Student: An isoleucine stands out on this patch of the bacterial chaperone DnaJ, an oily side chain amid largely charged and polar helical surface. The binder is an antibody Fv.

The target sequence is: MANPVPRSQTFATLVASQPHNELFRFSLAQALLAEQRPADAVEHLILCAQKKADWMMPRILLSKALLGLSRPADARPWLEEALQLAIDQSHEDPERELRAILAELA

The starting design is: VH: EVQLVQSGAEVKKPGESLKISCKGSGYTSTLDTDHWVRQAPGQRLEWMGSIRVKNLAPAYNQKFKDRFVFSLDTSVSTAYLQISSLKAEDTAVYYCARSKHGQMNYWGQGTTVTVSS VL: DIQMTQSPSSVSASVGDRVTITCSASQGIGRHLNWYQQKPGKAPKLLIYHASSLQSGVPSRFSGSGSGTDFTLTISSLQPEDFATYYCQYAGKNLYTFGGGTKLEIK

Co-folded model of the target and the binder:
Amino acid sequence: MANPVPRSQTFATLVASQPHNELFRFSLAQALLAEQRPADAVEHLILCAQKKADWMMPRILLSKALLGLSRPADARPWLEEALQLAIDQSHEDPERELRAILAELA
Amino acid sequence: EVQLVQSGAEVKKPGESLKISCKGSGYTSTLDTDHWVRQAPGQRLEWMGSIRVKNLAPAYNQKFKDRFVFSLDTSVSTAYLQISSLKAEDTAVYYCARSKHGQMNYWGQGTTVTVSS
Amino acid sequence: DIQMTQSPSSVSASVGDRVTITCSASQGIGRHLNWYQQKPGKAPKLLIYHASSLQSGVPSRFSGSGSGTDFTLTISSLQPEDFATYYCQYAGKNLYTFGGGTKLEIK
């Protein structure tokens, strides 16, 4: 039996067929991150964040991907937006984590 | 560092209007939020409401939903408070403050408003 | 609507004393509580944010604690410049509420 296709390839095909579908694009980004390809996930996470101004999770993942790529200056705006969304949407655990990350960057 | 400079003291009669300005250094983020805080003589601080750069839609304390109008001109980094139909109980010091993530780190010097006949 | 109650309303103390000021919320607010210092004729100054985080430039003798409904500001060794009025503040997403203040006076 042949090895299964990487999940990122499956979602890349879905994104190609429906490039405006933010859920397929988010699934592609998550798969890329799980496959240890954060640099490839960045562009998709930016598009998710731009598509929905109130969507916290792409901003969290994007900021963490950028930090892992040694790009803290690029990550800071996304961390700040994610923190504000966590506050506005009452996500207590993400708020605590994001505050800690921002404090370390200072 | 951000400095907020408010317009000068006002002496008014009941029924008149006024407009207070609060000019700061440029906004660093669309998350920056300007607040108005009132303090009547000898009284506690009273939050009146806020306006965030991102959406420019003011949020008012229910007590201040009438007669009080907040606005923001991002091109000159200036917040405004308009008060109409002034009453004697509007006598107070009015502060502007700027926050990010709910922390009012920067405050104006205050504008003293006296409303008397 | 969230109400903030500070206690005591005033306190007399001497330089070197340890002073504790309390603040209670009418319902749970997590750690969304700030502390401010205000001297007569001056704007308030942020001391503590998010219940216990010390603002940059604030002396380490100031500390904050608590979560949920009960919060405390502590000054470990009172200095002459600490005589002021202290306010707690709930900082919600679109609602901010100050406590009634605690005036700290020289004994």
């Amino acid at each position: 039996m042949a090895n299964p296709v990487p999940r990122s390839q499956t979602f890349a095909t879905l994104v190609a067929s429906q490039p405006h579908n933010e859920l397929f694009r988010f699934s592609l980004a998550q798969a890329l991150l799980a496959e240890q390809r954060p640099a490839d996930a960045v562009e998709h996470l930016i598009l998710c964040a731009q598509k929905k101004a109130d969507w916290m999770m792409p901003r969290i993942l994007l900021s963490k991907a950028l930090l892992g790529l040694s790009r803290p200056a690029d990550a800071r705006p996304w961390l700040e937006e994610a923190l504000q969304l966590a506050i506005d949407q009452s996500h207590e655990d993400p708020e605590r984590e994001l505050r800690a990350i921002l404090a370390e960057l200072a | 560092e951000v400095q907020l400079v408010q317009s000068g003291a006002e002496v008014k009669k009941p029924g008149e209007s006024l407009k207070i300005s609060c000019k700061g250094s440029g906004y660093t983020s669309t998350l920056d939020t300007d607040h108005w805080v009132r303090q009547a003589p000898g009284q506690r601080l009273e939050w009146m409401g806020s306006i965030r750069v991102k959406n420019l839609a003011p949020a008012y304390n229910q007590k201040f939903k009438d007669r009080f109008v907040f606005s923001l001109d991002t091109s000159v980094s200036t917040a405004y408070l308009q008060i109409s139909s002034l009453k004697a109980e509007d006598t107070a010091v009015y502060y502007c403050a700027r926050s990010k993530h709910g922390q009012m780190n920067y405050w104006g010097q205050g504008t003293t408003v006296t409303v008397s006949s | 609507d969230i109400q903030m109650t500070q206690s005591p309303s005033s306190v007399s103390a001497s330089v070197g004393d340890r002073v504790t000021i309390t603040c209670s919320a009418s319902q749970g607010i997590g750690r969304h509580l700030n502390w401010y210092q205000q001297k007569p004729g001056k704007a308030p100054k942020l001391l503590i944010y998010h219940a216990s985080s010390l603002q940059s430039g604030v002396p380490s003798r100031f500390s904050g604690s608590g979560s949920g409904t009960d919060f405390t500001l502590t000054i470990s060794s009172l200095q002459p410049e600490d005589f002021a009025t202290y306010y707690c503040q709930y900082a919600g997403k679109n609602l901010y509420t100050f406590g009634g203040g605690t005036k700290l006076e020289i004994k």

How should I read what follows?

Tutor: Every structure and binding effect here is computed, and none is measured. Numbering runs sequentially along each chain, with H: marking the heavy chain, L: the light chain, and no prefix the target. The isoleucine is I87.

Student: In CDR-H1, H:L31 rests against E80, E81 and Q84. What does H:L31→G do?

Tutor: Predicted affinity is far lower than for the starting design, and no reliable placement emerges. Glycine removes the side chain that covered this stretch of helix, and may also loosen the loop.

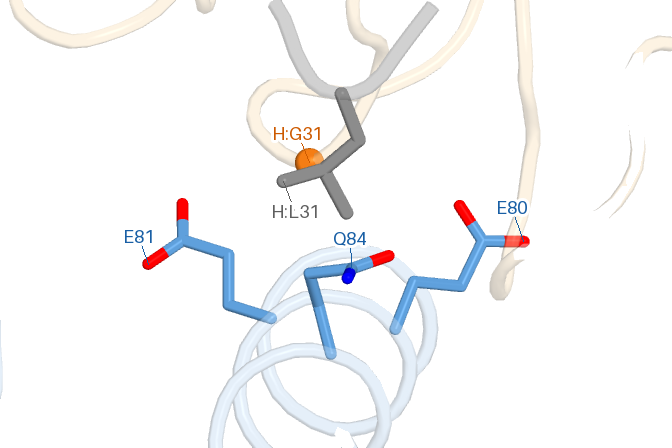
H:L31→G beside E80, E81 and Q84, with the old side chain in gray, the new one in orange and target residues in blue. Throughout, dashed lines are the polar contacts of just the one model drawn; only those that persist from model to model count as bonds in the text.

Student: Its neighbor H:D32 makes no lasting contact with the target. What about H:D32→F?

Tutor: That is predicted to boost binding, and becomes the running best. The phenylalanine also stays off the target, but the backbone of H:H101 gains a hydrogen bond to R99, while H:R52 stops leaning on Q84. The benefit is probably indirect, perhaps through loop shape.

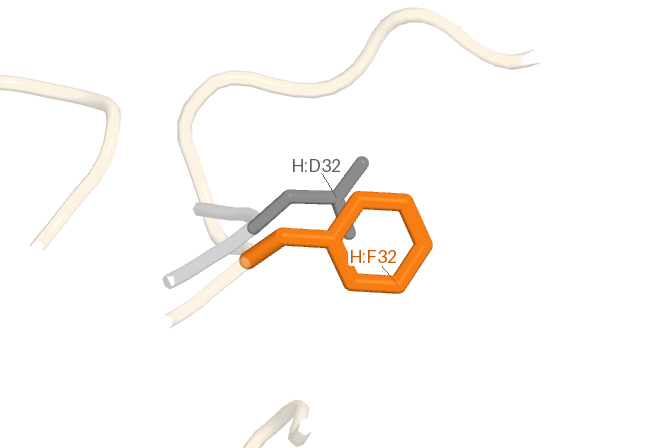
H:D32→F, with no target residue near enough to draw.

Student: H:Q103 in CDR-H3 hydrogen-bonds to R99, and L:H32 in CDR-L1 lies against E95 and hydrogen-bonds to it. How does H:Q103→E + L:H32→R fare?

Tutor: This candidate is expected to be a weaker binder than the running best. Both hydrogen bonds become salt bridges, but L:K93 loses a hydrogen bond to S90. Stripping water from new charges may cost more than pairing them returns, though neither mutation can be blamed individually.

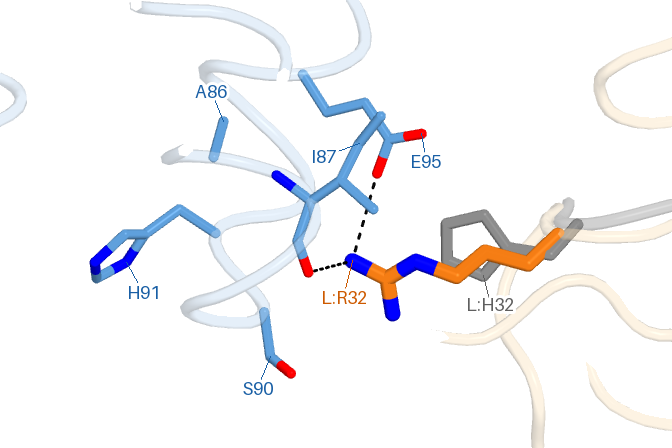
L:H32→R near I87, S90, H91 and E95.

Student: L:R31 in CDR-L1 sits near R96, positive beside positive. What happens with L:R31→Y?

Tutor: It is predicted to diminish binding sharply, leaving the complex without a dependable arrangement. The contacts don't explain why. The arginine may support its loop or complement the acidic residues nearby.

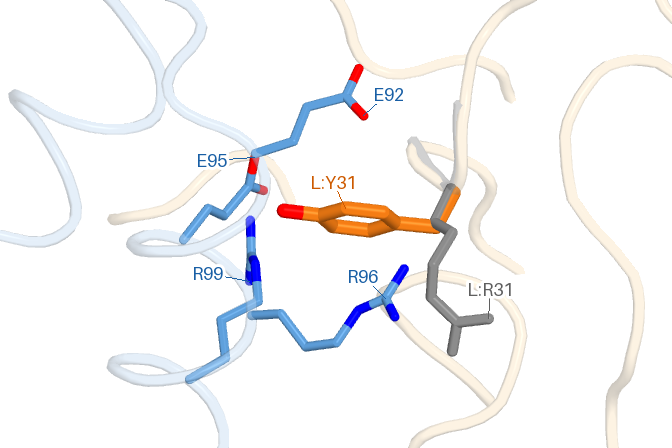
L:R31→Y, overlaid on the earlier design's pose, with E92, E95, R96 and R99.

Student: In CDR-H2, H:R52 forms a salt bridge with D88. And H:R52→H?

Tutor: Predicted affinity is lower. Histidine, shorter and mostly uncharged, keeps no regular contact with the target, so the missing salt bridge is a plausible cost.

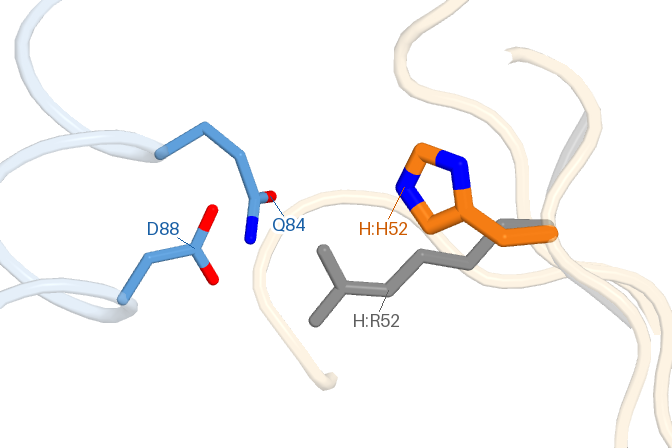
H:R52→H with Q84 and D88.

Student: H:H101 in CDR-H3 nestles against E80, L83, Q84 and I87. It hydrogen-bonds to the backbone of E80, and through its own backbone to R99. What if it changes along with the D88 partner, in H:R52→I + H:H101→Y?

Tutor: Expect a much weaker binder, with no trustworthy pose to inspect. Isoleucine cannot form the salt bridge and tyrosine needs more room than histidine, but their effects can't be separated here.

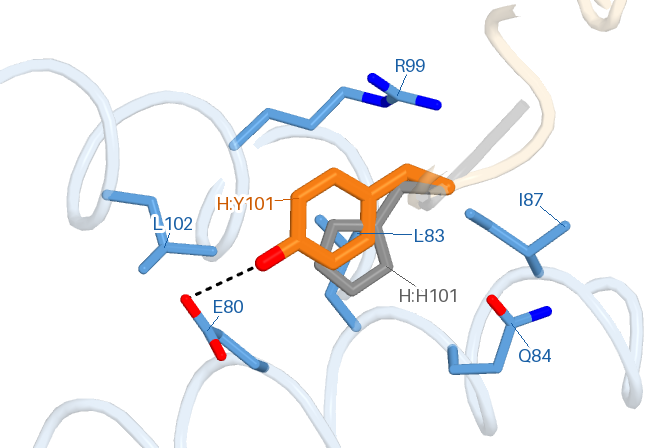
H:H101→Y among E80, L83, Q84, I87, R99 and L102.

Student: The framework residue L:Y49 only grazes R99 and A103. What about H:H101→Y + L:Y49→R?

Tutor: Again, predicted affinity is far lower. The tyrosine covers the same residues as the histidine, but its backbone bonds to Q84 and the earlier hydrogen bonds disappear. L:R49 finds no partner. L:H50 gains a hydrogen bond to R99, while H:Q103 loses its own and L:K93 lets go of S90. Either mutation could be disturbing this network.

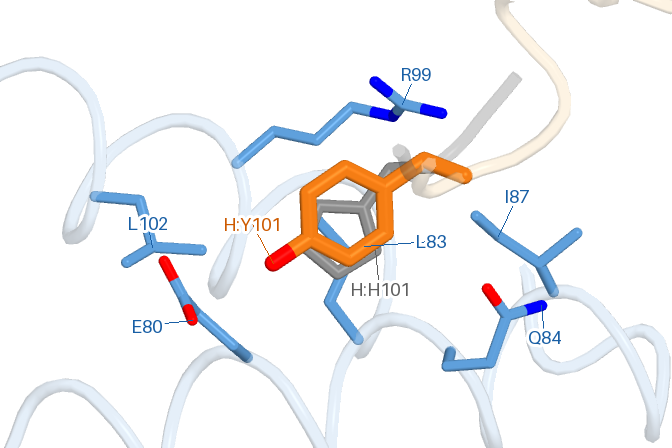
H:H101→Y with E80, L83, Q84, I87, R99 and L102.

Student: Back at the arginine near R96, how does L:R31→P do?

Tutor: It is predicted to diminish binding. Proline doesn't engage the target, and neighboring L:H32 no longer lies snugly against E95. Both replacements remove the apparent repulsion without benefit, suggesting that the arginine does something useful for this loop.

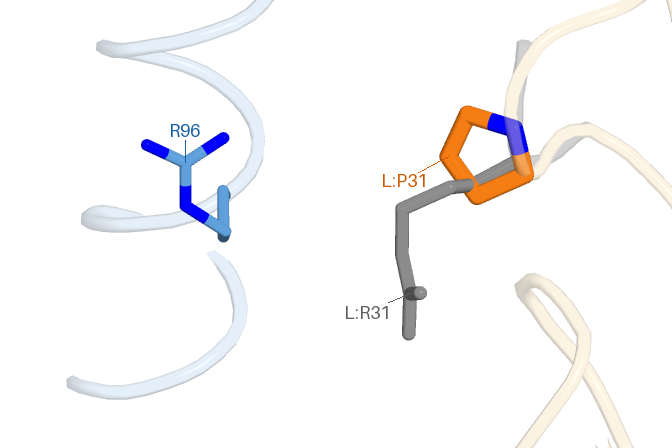
L:R31→P beside R96.

Student: And H:H101→R, for the histidine lying between E80 and I87?

Tutor: That candidate is expected to be a far weaker binder, and its position on the target is uncertain. Despite the nearby glutamates, a long, charged side chain probably suits the nonpolar L83 and I87 poorly.

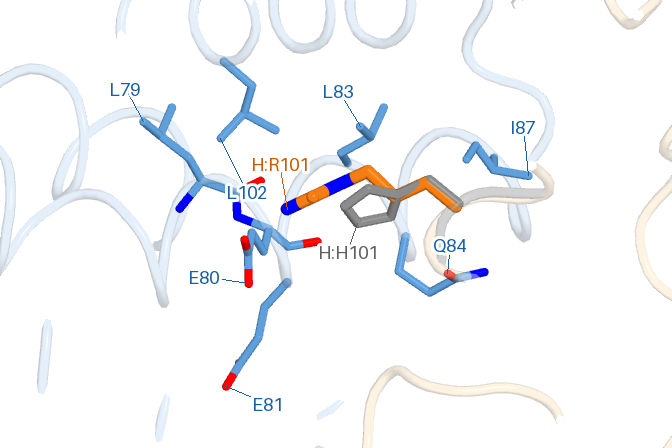
H:H101→R, overlaid on the earlier design's pose, with E80, L83, Q84, I87 and L102.

Student: What does H:R52→V do at the position paired with D88?

Tutor: Predicted affinity is lower. Like histidine, the small, nonpolar valine falls out of contact, apparently giving up the salt bridge with nothing in return.

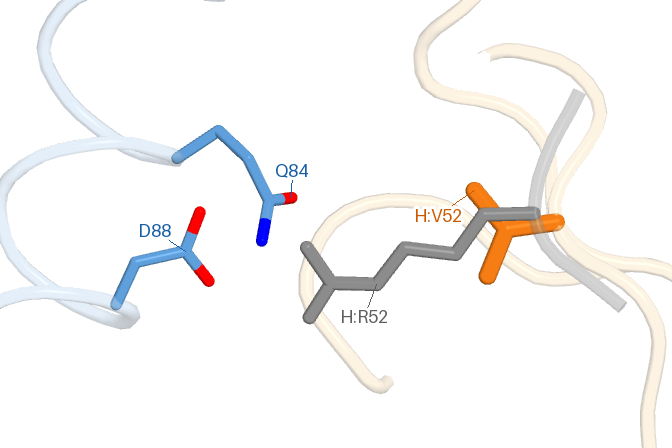
H:R52→V with Q84 and D88.

Student: L:Y49 just brushes R99 and A103. How about L:Y49→F?

Tutor: Predicted affinity is essentially unchanged, so the running best keeps tyrosine. Phenylalanine still skims R99, and the hydroxyl seems to matter little at this edge.

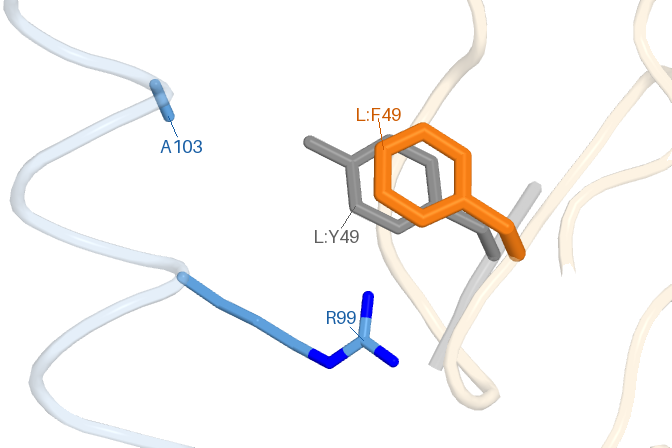
L:Y49→F near R99 and A103.

Student: H:K100 in CDR-H3 makes a salt bridge with E80, next to the histidine covering L83 and I87. What comes of H:K100→M + H:H101→V?

Tutor: The pair is predicted to diminish binding, and the binder shifts. Methionine lies against E80 and Q84. Valine touches L83 and bonds to Q84 through its backbone, but misses I87. New contacts form, including H:S29 with E81, H:L31 with L85 and L:K93 with I87. They apparently don't repay the lost salt bridge and the hydrogen bonds lost from H:Q103 to R99 and from L:H32 to E95.

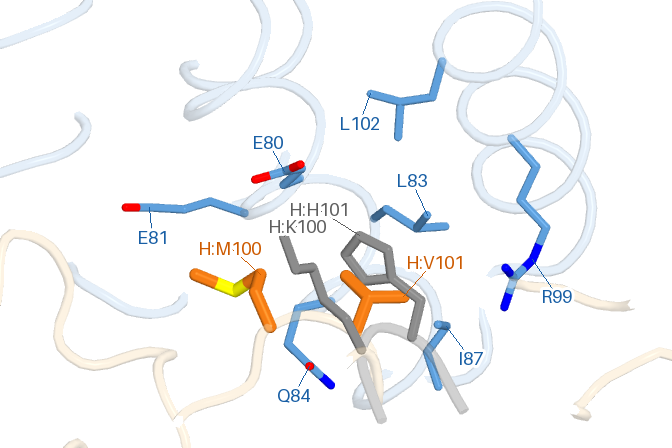
H:K100→M + H:H101→V among E80, L83, Q84, I87 and R99.

Student: Take L:H32, which bonds to E95, with the peripheral L:Y49. What of L:H32→Y + L:Y49→F?

Tutor: Predicted affinity is much lower, and no convincing pose results. Since L:Y49→F alone is neutral, L:H32→Y is the likely cause. Tyrosine may be too long to preserve the histidine's fit against E95.

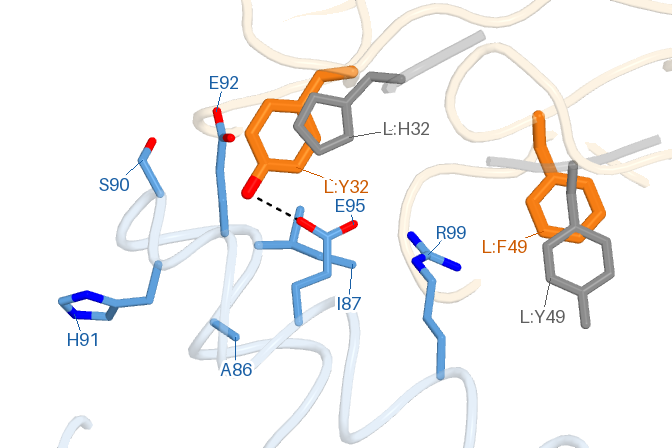
L:H32→Y + L:Y49→F with I87, S90, H91, E95 and R99.

Student: In CDR-L3, L:K93 lies along D88 and hydrogen-bonds to its backbone and to S90. What does L:K93→N do?

Tutor: It is expected to make a much weaker binder. Asparagine holds none of those contacts, and L:H32 fits less closely against E95, though H:K100 settles against E80. Lysine's reach and charge probably both suit the end of this helix.

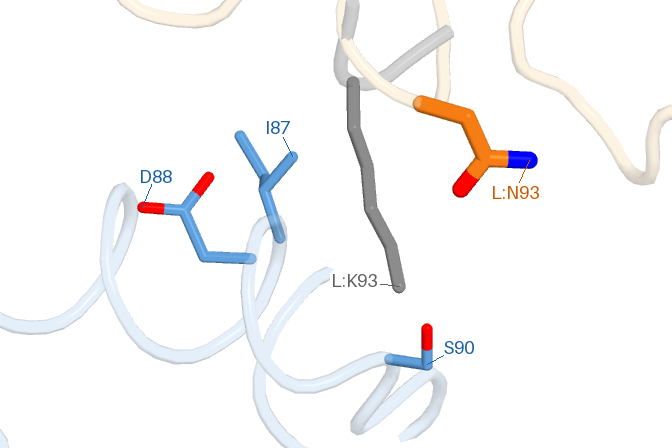
L:K93→N near I87, D88 and S90.

Student: In the running best, H:L31 touches E80 and Q84, and H:R52 pairs with D88. What about H:L31→N + H:R52→H?

Tutor: Together they are predicted to diminish binding greatly, with no well-defined placement. H:R52→H alone costs less, so putting a polar side chain in the leucine's place probably adds to the loss.

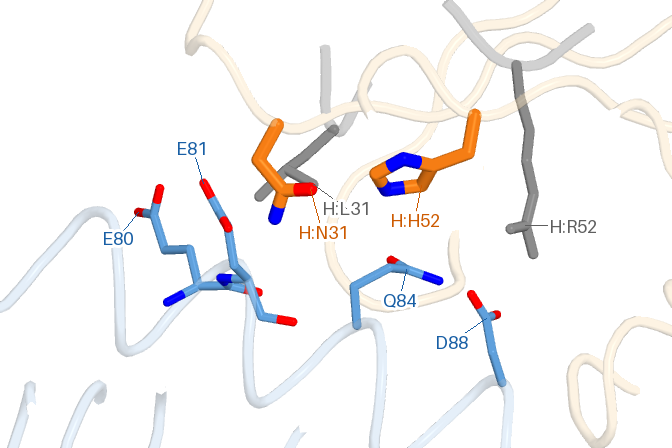
H:L31→N + H:R52→H with E80, E81, Q84 and D88.

Student: And H:L31→F, at that same contact with E80 and Q84?

Tutor: Predicted affinity is far lower here too. The ring touches E80 and E81 but leaves Q84, and H:H101 trades its hydrogen bond to the E80 backbone for one to Q84. Leucine's particular size and shape seem to matter beyond being hydrophobic.

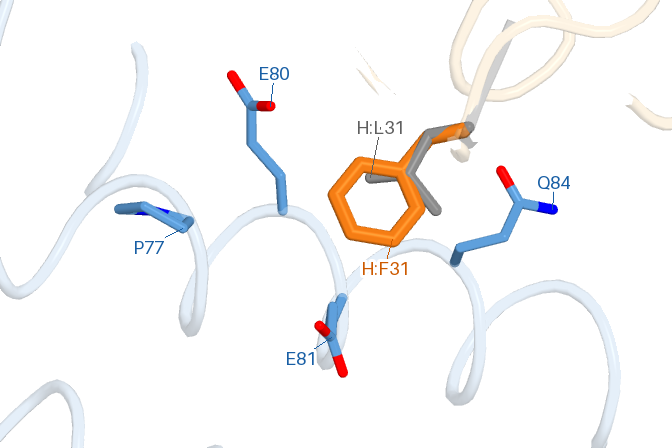
H:L31→F beside P77, E80, E81 and Q84.

Student: H:H101 has its hydrogen bonds to E80 and R99 and its seat on L83, Q84 and I87. How does H:H101→F fare?

Tutor: It is predicted to boost binding and takes over as the running best. Phenylalanine keeps the contacts with E80, L83, Q84 and I87 while giving up both hydrogen bonds. A nonpolar ring likely suits this spot better. Tyrosine's extra hydroxyl may fit badly, but tyrosine appears only alongside other mutations.

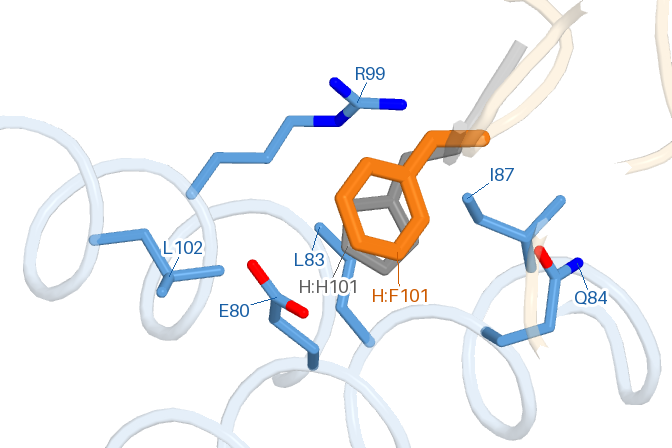
H:H101→F among E80, L83, Q84, I87, R99 and L102.

Student: H:R52 now touches Q84 as well as pairing with D88, while H:G102 in CDR-H3 has no persistent contact. What about H:R52→K + H:G102→L?

Tutor: This candidate is expected to be a stronger binder and is carried forward. The lysine stays clear of the target, while the leucine settles onto I87. The backbone of H:F101 bonds to R99, L:H50 presses against E95, and L:R31 lies near R96. Covering I87 may outweigh losing the salt bridge, but neither mutation is tested alone.

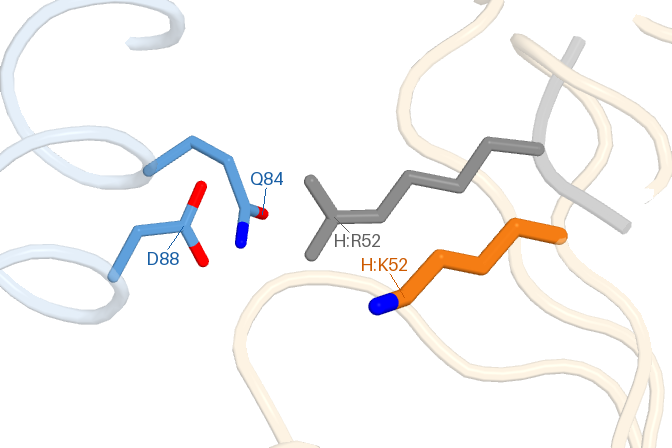
H:R52→K with Q84 and D88.

Student: Which design is best overall?

Tutor: That one, carrying H:D32→F + H:R52→K + H:H101→F + H:G102→L. Its predicted affinity is far higher than the starting design's, and its interface is modelled with confidence.

Its sequence is: VH: EVQLVQSGAEVKKPGESLKISCKGSGYTSTLFTDHWVRQAPGQRLEWMGSIKVKNLAPAYNQKFKDRFVFSLDTSVSTAYLQISSLKAEDTAVYYCARSKFLQMNYWGQGTTVTVSS VL: DIQMTQSPSSVSASVGDRVTITCSASQGIGRHLNWYQQKPGKAPKLLIYHASSLQSGVPSRFSGSGSGTDFTLTISSLQPEDFATYYCQYAGKNLYTFGGGTKLEIK

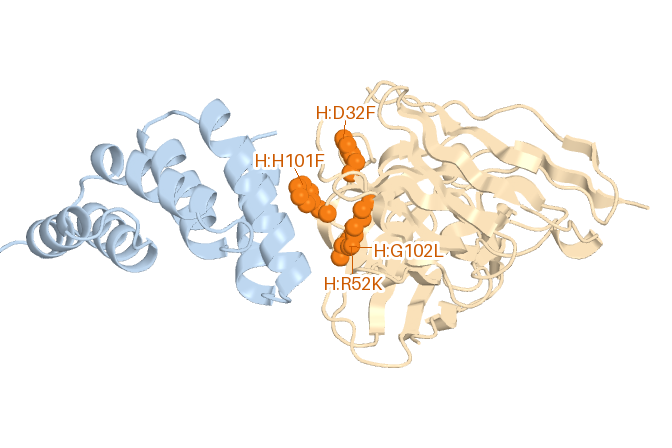
The whole final complex, with the target in pale blue, the binder in pale orange and side chains that differ from the start as orange spheres.

Student: So what does this target want from a binder?

Tutor: The predictions favor a nonpolar center with polar anchors around it. H:F101 covers the target's L83, I87 and L102, and H:L102 joins it on I87. Leucine at H:31 fits against E80 and Q84, and phenylalanine at H:32 seems to help indirectly.

Around that center, they favor lysine at H:100 for E80, glutamine at H:103 for R99, histidines at L:32 and L:50 for E95, and lysine at L:93 for D88. L:R31 is worth keeping despite its nearness to R96. The salt bridge from H:52 appears useful, though the best design does without it.

They argue against glycine or phenylalanine at H:31, arginine at H:101, a short side chain at H:52 or L:93, and probably tyrosine at L:32. Nor do they support assuming that extra salt bridges will improve the fit.